# Reviewing an antibody Fv against a Polyangiaceae DUF4351 protein

The target, a DUF4351 domain-containing protein from a Polyangiaceae bacterium, possibly a single domain of it: MNTQEIMDRFQREAELRGERRGELRGELRGELRGRRNTILHLLRRKFGELPPNIAARIQAANADMLEKLEDKLLFASSLDEVFAP

The starting Fv: VH: EVQLVESGGGLVQPGGSLRLSCVASGLTVSDYAMSWVRQAPGKGLEWVSAISAILGKTYYSDSVKGRFTISRDSSMNTLYLQMDSLRVEDTAVYFCARRGYYGSSGSGSSVNAFDYWGQGTLVTVSS VL: QSVVTQPPSVSAAPGQKVTISCSGGSFNIGSSSVSWYQQLPGTAPKLLIYDNSKRPSGIPDRFSGSKSGTSATLDITGLQTGDEADYYCGTGDASRGRYVFGGGTKLTVL

The predicted pose of the binder on its target:
Amino acid sequence: MNTQEIMDRFQREAELRGERRGELRGELRGELRGRRNTILHLLRRKFGELPPNIAARIQAANADMLEKLEDKLLFASSLDEVFAP
Amino acid sequence: EVQLVESGGGLVQPGGSLRLSCVASGLTVSDYAMSWVRQAPGKGLEWVSAISAILGKTYYSDSVKGRFTISRDSSMNTLYLQMDSLRVEDTAVYFCARRGYYGSSGSGSSVNAFDYWGQGTLVTVSS
Amino acid sequence: QSVVTQPPSVSAAPGQKVTISCSGGSFNIGSSSVSWYQQLPGTAPKLLIYDNSKRPSGIPDRFSGSKSGTSATLDITGLQTGDEADYYCGTGDASRGRYVFGGGTKLTVL
């Protein structure tokens, strides 16, 4: 294997690693977006129209916040309770 | 209209297993939070387990956690309760119940409480 | 032994009024809405009151509910012999990820 062939292989392996990381990040963002939309749907079913600031907070929520909201949503009886510390 | 029908109760020995079923009609079981609630003979209501609407997250009372498993099957429109390591104190009538949700635009059909119940199935754990 | 307590029994004559109490804490009744259920002998529970004071369709207005602080009440007026049943309050406890029923109250109509 000459020097050029070695460099080409190294570059291709790095590109494949970058593609795999990009696919994983895309899957995680898609999962978060899906969870956010489902939680918004369930909150609207349970409480009716949401204040715009509440809808925005859900659309910005990370995975840890979504986990807490999912648990609170099932058992809470008001938006104040859903967002209580 | 909405109907919940439990089955699978019976007599089992301590340490045994049993699976309860709740067949739903007039609703899609995965669209609602569904619960199991039990009542020991001559005693009050005790919430046992729930599965959340759509997301399918599961929750258990401390008395059954680790021994019971709630699940659902959308193709059969059925809620299940797998009961393992049964104890005498698990003897009860087991009810399937739907937790209603507030509907959009002020629909009066959505109720944030246990608005529909089955008739129950008896589980007896005795040696 | 429920963390939400009810008197074990109440009684009154036909036509009279009873009040059934439901006492809890800040993390259940104090934070969540209360529902009430009627269980006639040998039957499944039936929803009477939700969101503290709302009646589902078909429940007469002689059943009413209210909540103050960590306590809730069910009032039944114009008592009928058919009201003889067990009554349960129920509420969520989002901090513990559970739902809780009161211990139940047996209503006798004498």

The site is mostly helical. Target L42, L74 and F75 offer hydrophobic surface, flanked by basic R45 and K46, acidic E70, D71 and E81, and a loop at A76 and S77. Initially, CDR-H2 covers L42 and E70 through F75, CDR-H3 rests on K46, and VL meets F75 through E81.

Binder residues are marked VH or VL and numbered sequentially along each chain; unmarked residues are the target's. All structures and outcomes are computed predictions, and real binding may differ. The reference is the best design so far.

## 1. VH Y101G and VL G97E

Predicted affinity is far lower, and the model cannot place the mutant reliably. Glycine removes the VH Y101 ring that lies against K46, while VL E97 adds charge near hydrophobic F75. Either could be responsible.

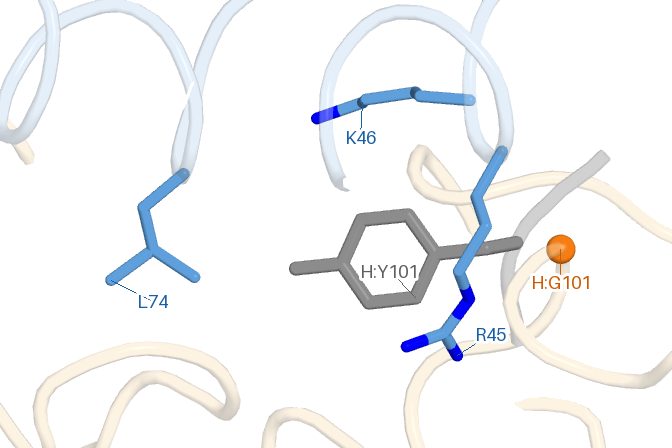
VH Y101G overlaid on the reference pose near R45, K46 and L74, with the old side chain gray, the new orange and target residues blue. Dashes in these pictures mark polar contacts in a single prediction; the description keeps to bonds found in a majority of the models.

## 2. VH L55I

This substitution is predicted to be harmless but no help, so it is not kept. Isoleucine touches T38, L42 and E70 just as leucine does, suggesting that this patch accepts either aliphatic shape.

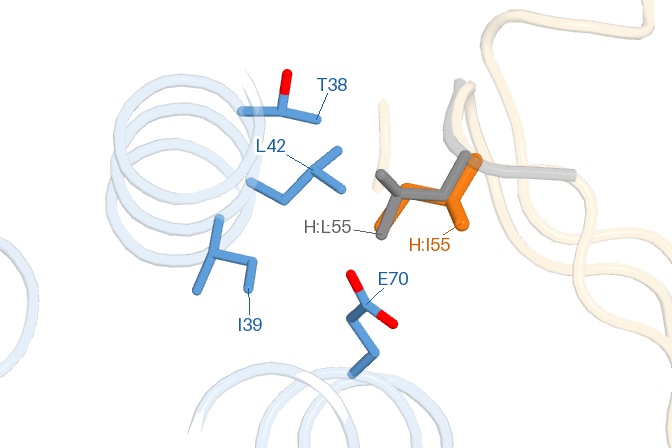
VH L55I beside T38, I39, L42 and E70.

## 3. VH A50G/VL S31D

The mutant underperforms badly in silico and has no dependable binding pose. In the reference, VH A50 only grazes L74, and VL S31 only grazes E81. Aspartate might repel E81, or glycine might loosen CDR-H2; the pairing leaves this unresolved.

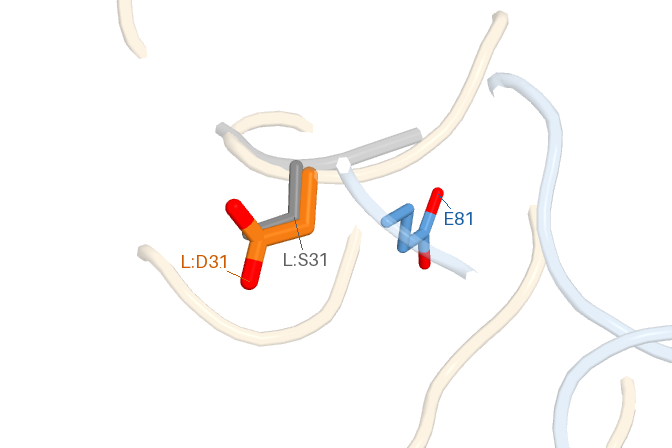
VL S31D overlaid on the reference pose near E81.

## 4. VH R99Y

Predicted affinity is higher, and this mutant becomes the reference. Arginine has no stable contact with the target, whereas tyrosine packs against L74 and F75, probably because a ring suits their nonpolar surface.

Neighbors adjust too. VH N112 gains a hydrogen bond to K46, VL S31 settles against E81, and VH Y59 moves its hydrogen bond from D71 to the E70 backbone. The VH K57 salt bridge to E70 and the VH S52 contact with L74 are lost.

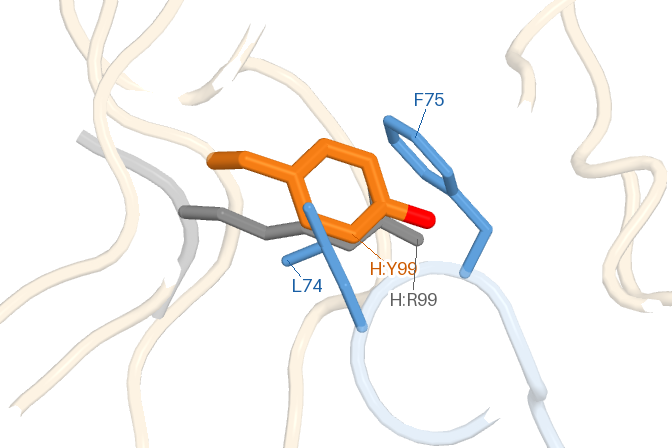
VH R99Y beside L74 and F75.

## 5. VH G103S/S109V

Predicted binding is essentially unchanged, and the reference stays. VH S103 gives up glycine's faint contact with R45, while VH V109 skims K46 as serine does. Neither new side chain finds much to grip.

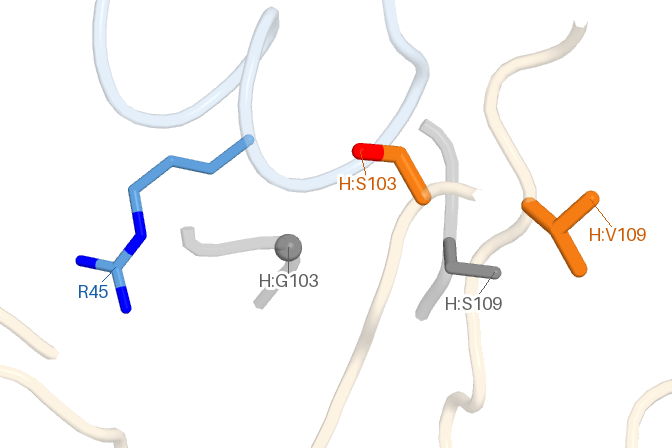
VH G103S/S109V with R45.

## 6. VL A94S

The substitution makes no real difference in silico and is dropped. Serine keeps alanine's contacts with K72 and A76, and also touches and hydrogen-bonds to E81. Losing the VH N112 bond to K46 and the VL S31 contact with E81 may offset that gain.

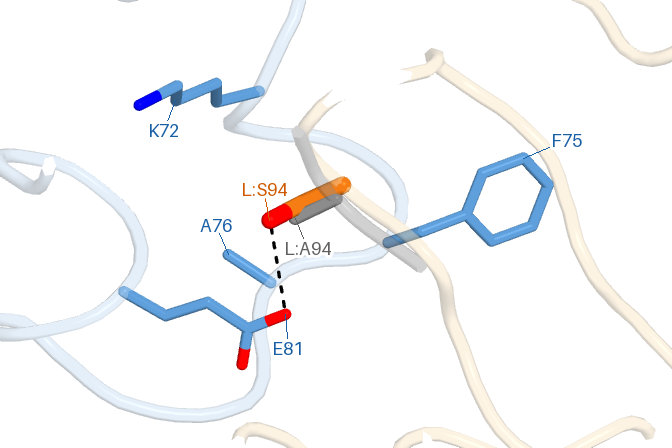
VL A94S among K72, F75, A76 and E81.

## 7. VL G92K/D93V

This is a much poorer predicted binder. Both original residues only brush F75. VL K92 packs against it, hydrogen-bonds to its backbone and forms a salt bridge with E81, while VL V93 has no lasting contact.

However, the pose shifts: VH W47 leaves F75, VH Y99 leaves L74, and VH Y59 trades its E70 backbone bond for one to D71. Lysine may be too long here, though valine could also contribute. New polar contacts, including a restored salt bridge from VH K57 to E70, apparently cannot compensate.

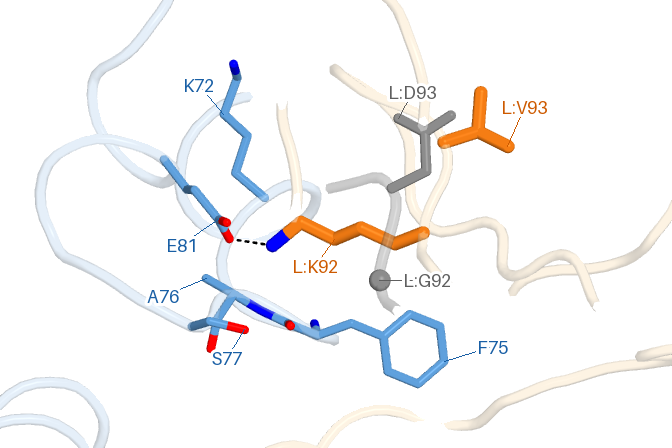
VL G92K/D93V near K72, F75, A76, S77 and E81.

## 8. VH L55Y/Y59G

Together these substitutions are predicted to be harmful. VH Y55 retains T38 and E70 but loses L42. Glycine strips away the VH Y59 hydrogen bond to the E70 backbone and its packing against D71 and L74. VH Y99 also loses L74, although VH F114 reaches F75. Thinner coverage of the target's leucines is a plausible cause, with neither substitution isolated.

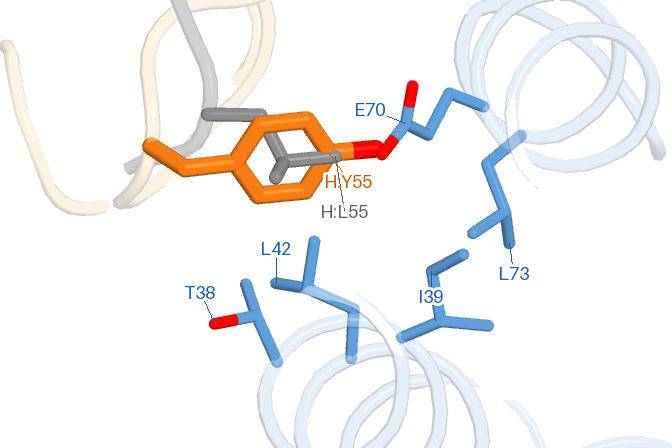
VH L55Y near T38, I39, L42, E70 and L73.

## 9. VH I54F/G103R

The mutant performs like the reference in silico and is set aside. VH F54 extends isoleucine's contact with L42 to H41 and R45, while VH R103 lies against G48 instead of grazing R45. There seems to be room for larger residues, but no net reward.

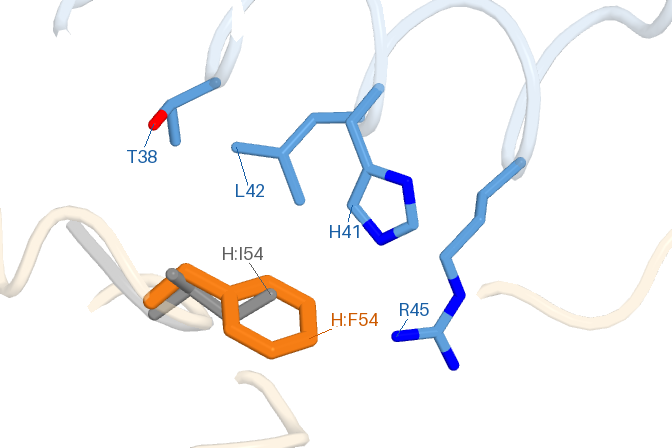
VH I54F beside T38, H41, L42 and R45.

## 10. VH S110I

Predicted affinity holds steady, so serine stays. Isoleucine loses serine's contact with K46 and finds no stable replacement, while VH Y59 picks up F75. The serine contact appears dispensable here.

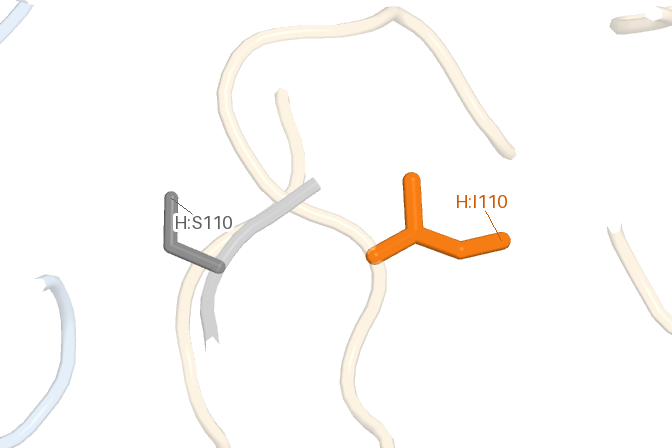
VH S110I, with the old binder overlaid on the new pose and no target residue close enough to draw.

## 11. VH Y102F/VL Y99R

This pair is predicted to be very harmful, leaving no trustworthy pose. In the reference, VH Y102 lies against R45 and K46, and VL Y99 against F75. Phenylalanine removes only a hydroxyl, whereas arginine replaces a ring with a charge beside F75. The latter is the likelier culprit, but is not tested alone.

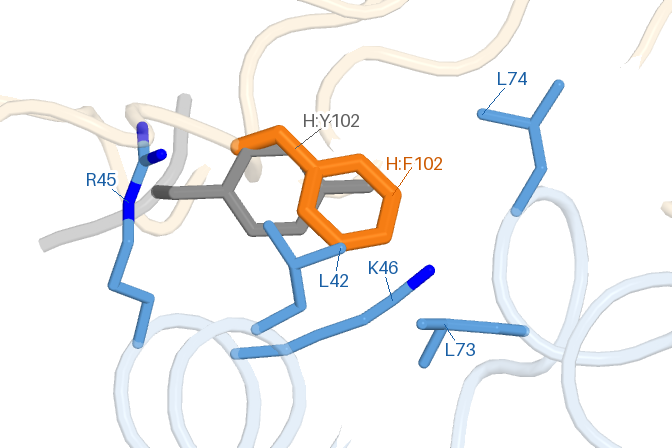
VH Y102F overlaid on the reference pose near L42, R45, K46, L73 and L74.

## 12. VH G108T

The predicted effect is neutral, and the reference stands. Glycine passes lightly over K46, F47 and G48, and threonine only skims G48, consistent with a peripheral position.

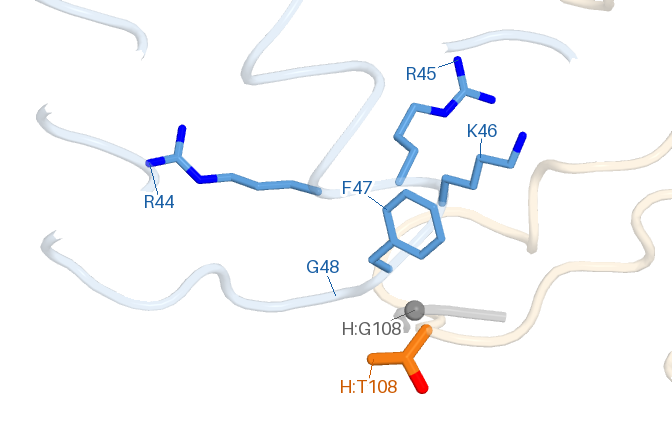
VH G108T near R44, R45, K46, F47 and G48.

## 13. VH Y101E/VL G92S

The mutant outperforms the reference in silico and replaces it. VH Y101 has no steady target contact by this stage, but glutamate forms a salt bridge with K46 and touches L74. Where glycine only brushes F75, VL S92 packs against it and hydrogen-bonds to its backbone.

VH Y59 gains F75 packing and a bond to the D71 backbone, VH N112 bonds to the A76 backbone, and VL A94 loses K72. Charge pairing and a compact hydrogen-bond donor both make chemical sense, but their contributions cannot be separated.

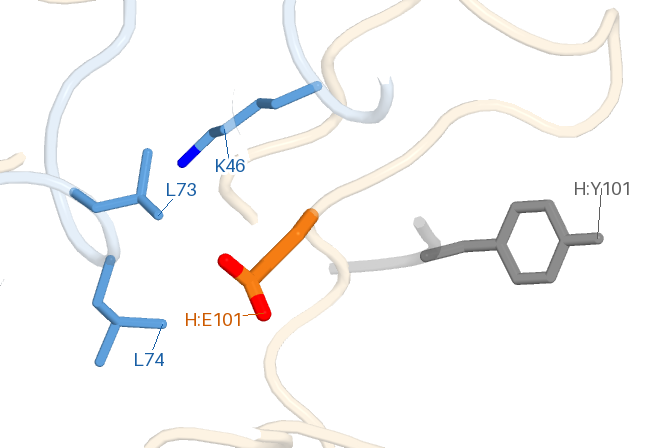
VH Y101E near K46, L73 and L74, with the old binder overlaid on the new pose.

## 14. VL S33T/Y99W

Predicted affinity is about the same, and neither substitution is retained. VL T33 preserves serine's hydrogen bonds to S77 and adds packing, while VL W99 covers F75 as tyrosine does. VL S32 gains a bond to S77, and VH N112 loses its bond to A76. Conserving the hydroxyl and an aromatic ring seems sufficient.

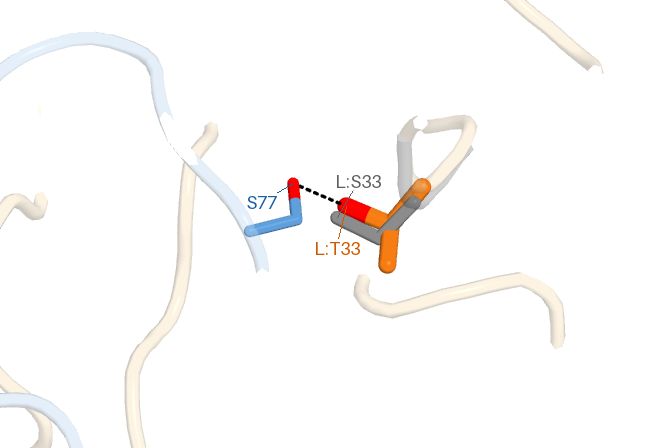
VL S33T beside S77.

## 15. VH S107G

Nothing appreciable changes in silico, so the reference remains. Neither serine nor glycine holds a contact with the target.

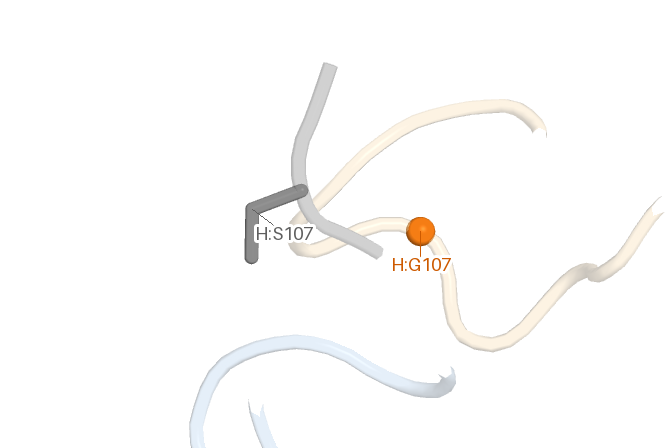
VH S107G, with the old binder overlaid on the new pose and no target residue within drawing range.

## 16. VH S52V

Valine gives a poorer predicted binder. Both residues pack against L74 in this background, but the mutant loses the VH Y59 hydrogen bond to the D71 backbone. A branched side chain may crowd its neighbors, even though L74 is hydrophobic.

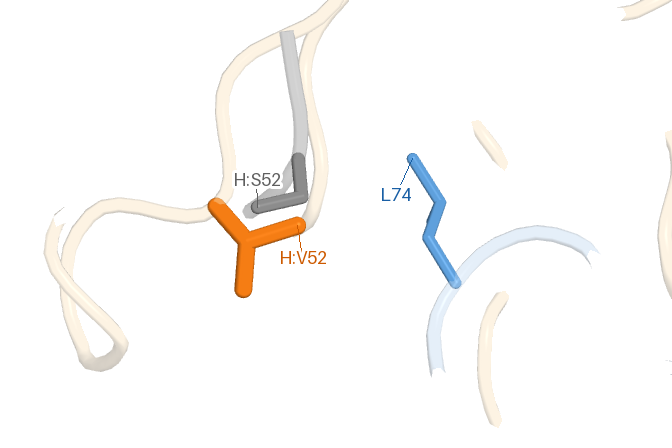
VH S52V beside L74.

## 17. VH L55I/VL G97Y

The combination is predicted to be helpful and becomes the reference. VH I55 adds T38 to the L42 and E70 contacts leucine now makes. VL Y97 lies against D71 and K72, where glycine merely grazes F75.

VH I54 also reaches T38, and VH G103 forms backbone-to-backbone hydrogen bonds with R45 and K46. VH E101 loses L74, VH Y102 loses K46, and VH N112 loses its A76 bond. The earlier neutral result for VH L55I points toward the tyrosine's added surface, but the background differs, so credit remains uncertain.

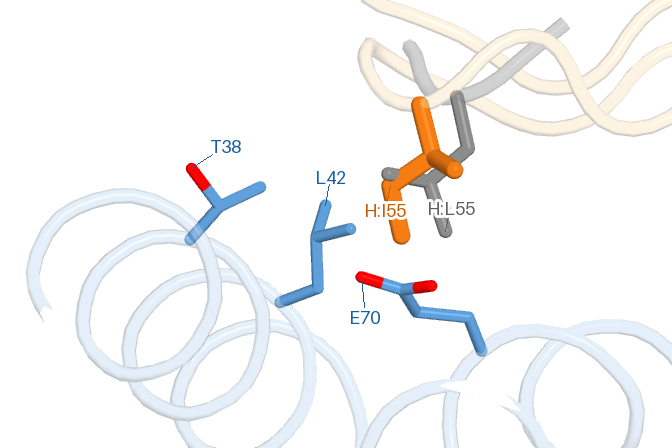
VH L55I beside T38, L42 and E70.

## The final design and what the target wants

The best design carries VH L55I/R99Y/Y101E and VL G92S/G97Y. Its predicted affinity is far higher than the starting Fv's, and its interface is modelled with confidence.

Final sequence: VH: EVQLVESGGGLVQPGGSLRLSCVASGLTVSDYAMSWVRQAPGKGLEWVSAISAIIGKTYYSDSVKGRFTISRDSSMNTLYLQMDSLRVEDTAVYFCARYGEYGSSGSGSSVNAFDYWGQGTLVTVSS VL: QSVVTQPPSVSAAPGQKVTISCSGGSFNIGSSSVSWYQQLPGTAPKLLIYDNSKRPSGIPDRFSGSKSGTSATLDITGLQTGDEADYYCGTSDASRYRYVFGGGTKLTVL

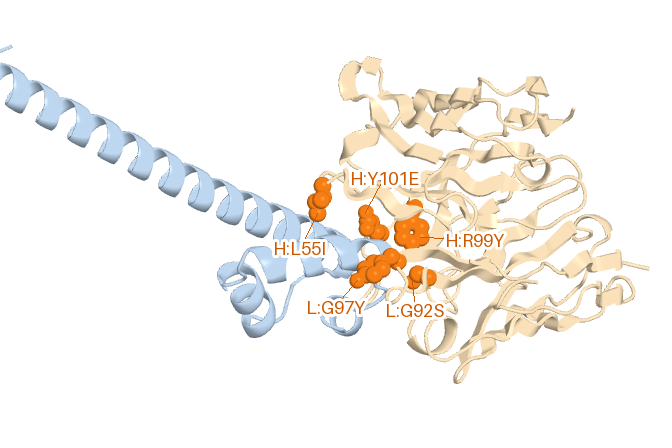
The final complex, with the target pale blue, the binder pale orange and side chains that differ from the start as orange spheres.

The predictions favor an aromatic cluster around L74 and F75, supplied by VH W47, Y59 and Y99 and by VL Y99, where tryptophan also appears acceptable. VH R99Y is the only gain traced to a single substitution. Beside this core, they favor hydrophobic residues at VH 54 and 55 over T38 and L42, and tyrosine at VL 97 against D71 and K72.

At the rim, the favored design matches charges, pairing VH E101 with K46 and VH K57 with D71. Small polar residues supply hydrogen bonds: VL S92 to the F75 backbone and S77, VL S33 to S77, and VL S32 to E81. The backbones of VH D31 and G103 hold R45, with VH G103 also bonding to K46. Changes tried at VH 107 through 110 bring little.

The predictions argue against valine at VH 52. Less certainly, because these changes come in pairs, they discourage charged substitutions near F75, an acid facing E81, glycine at VH 50, 59 or 101, and tyrosine at VH 55. Extra contacts seem worthwhile only when packing on L74 and F75 survives.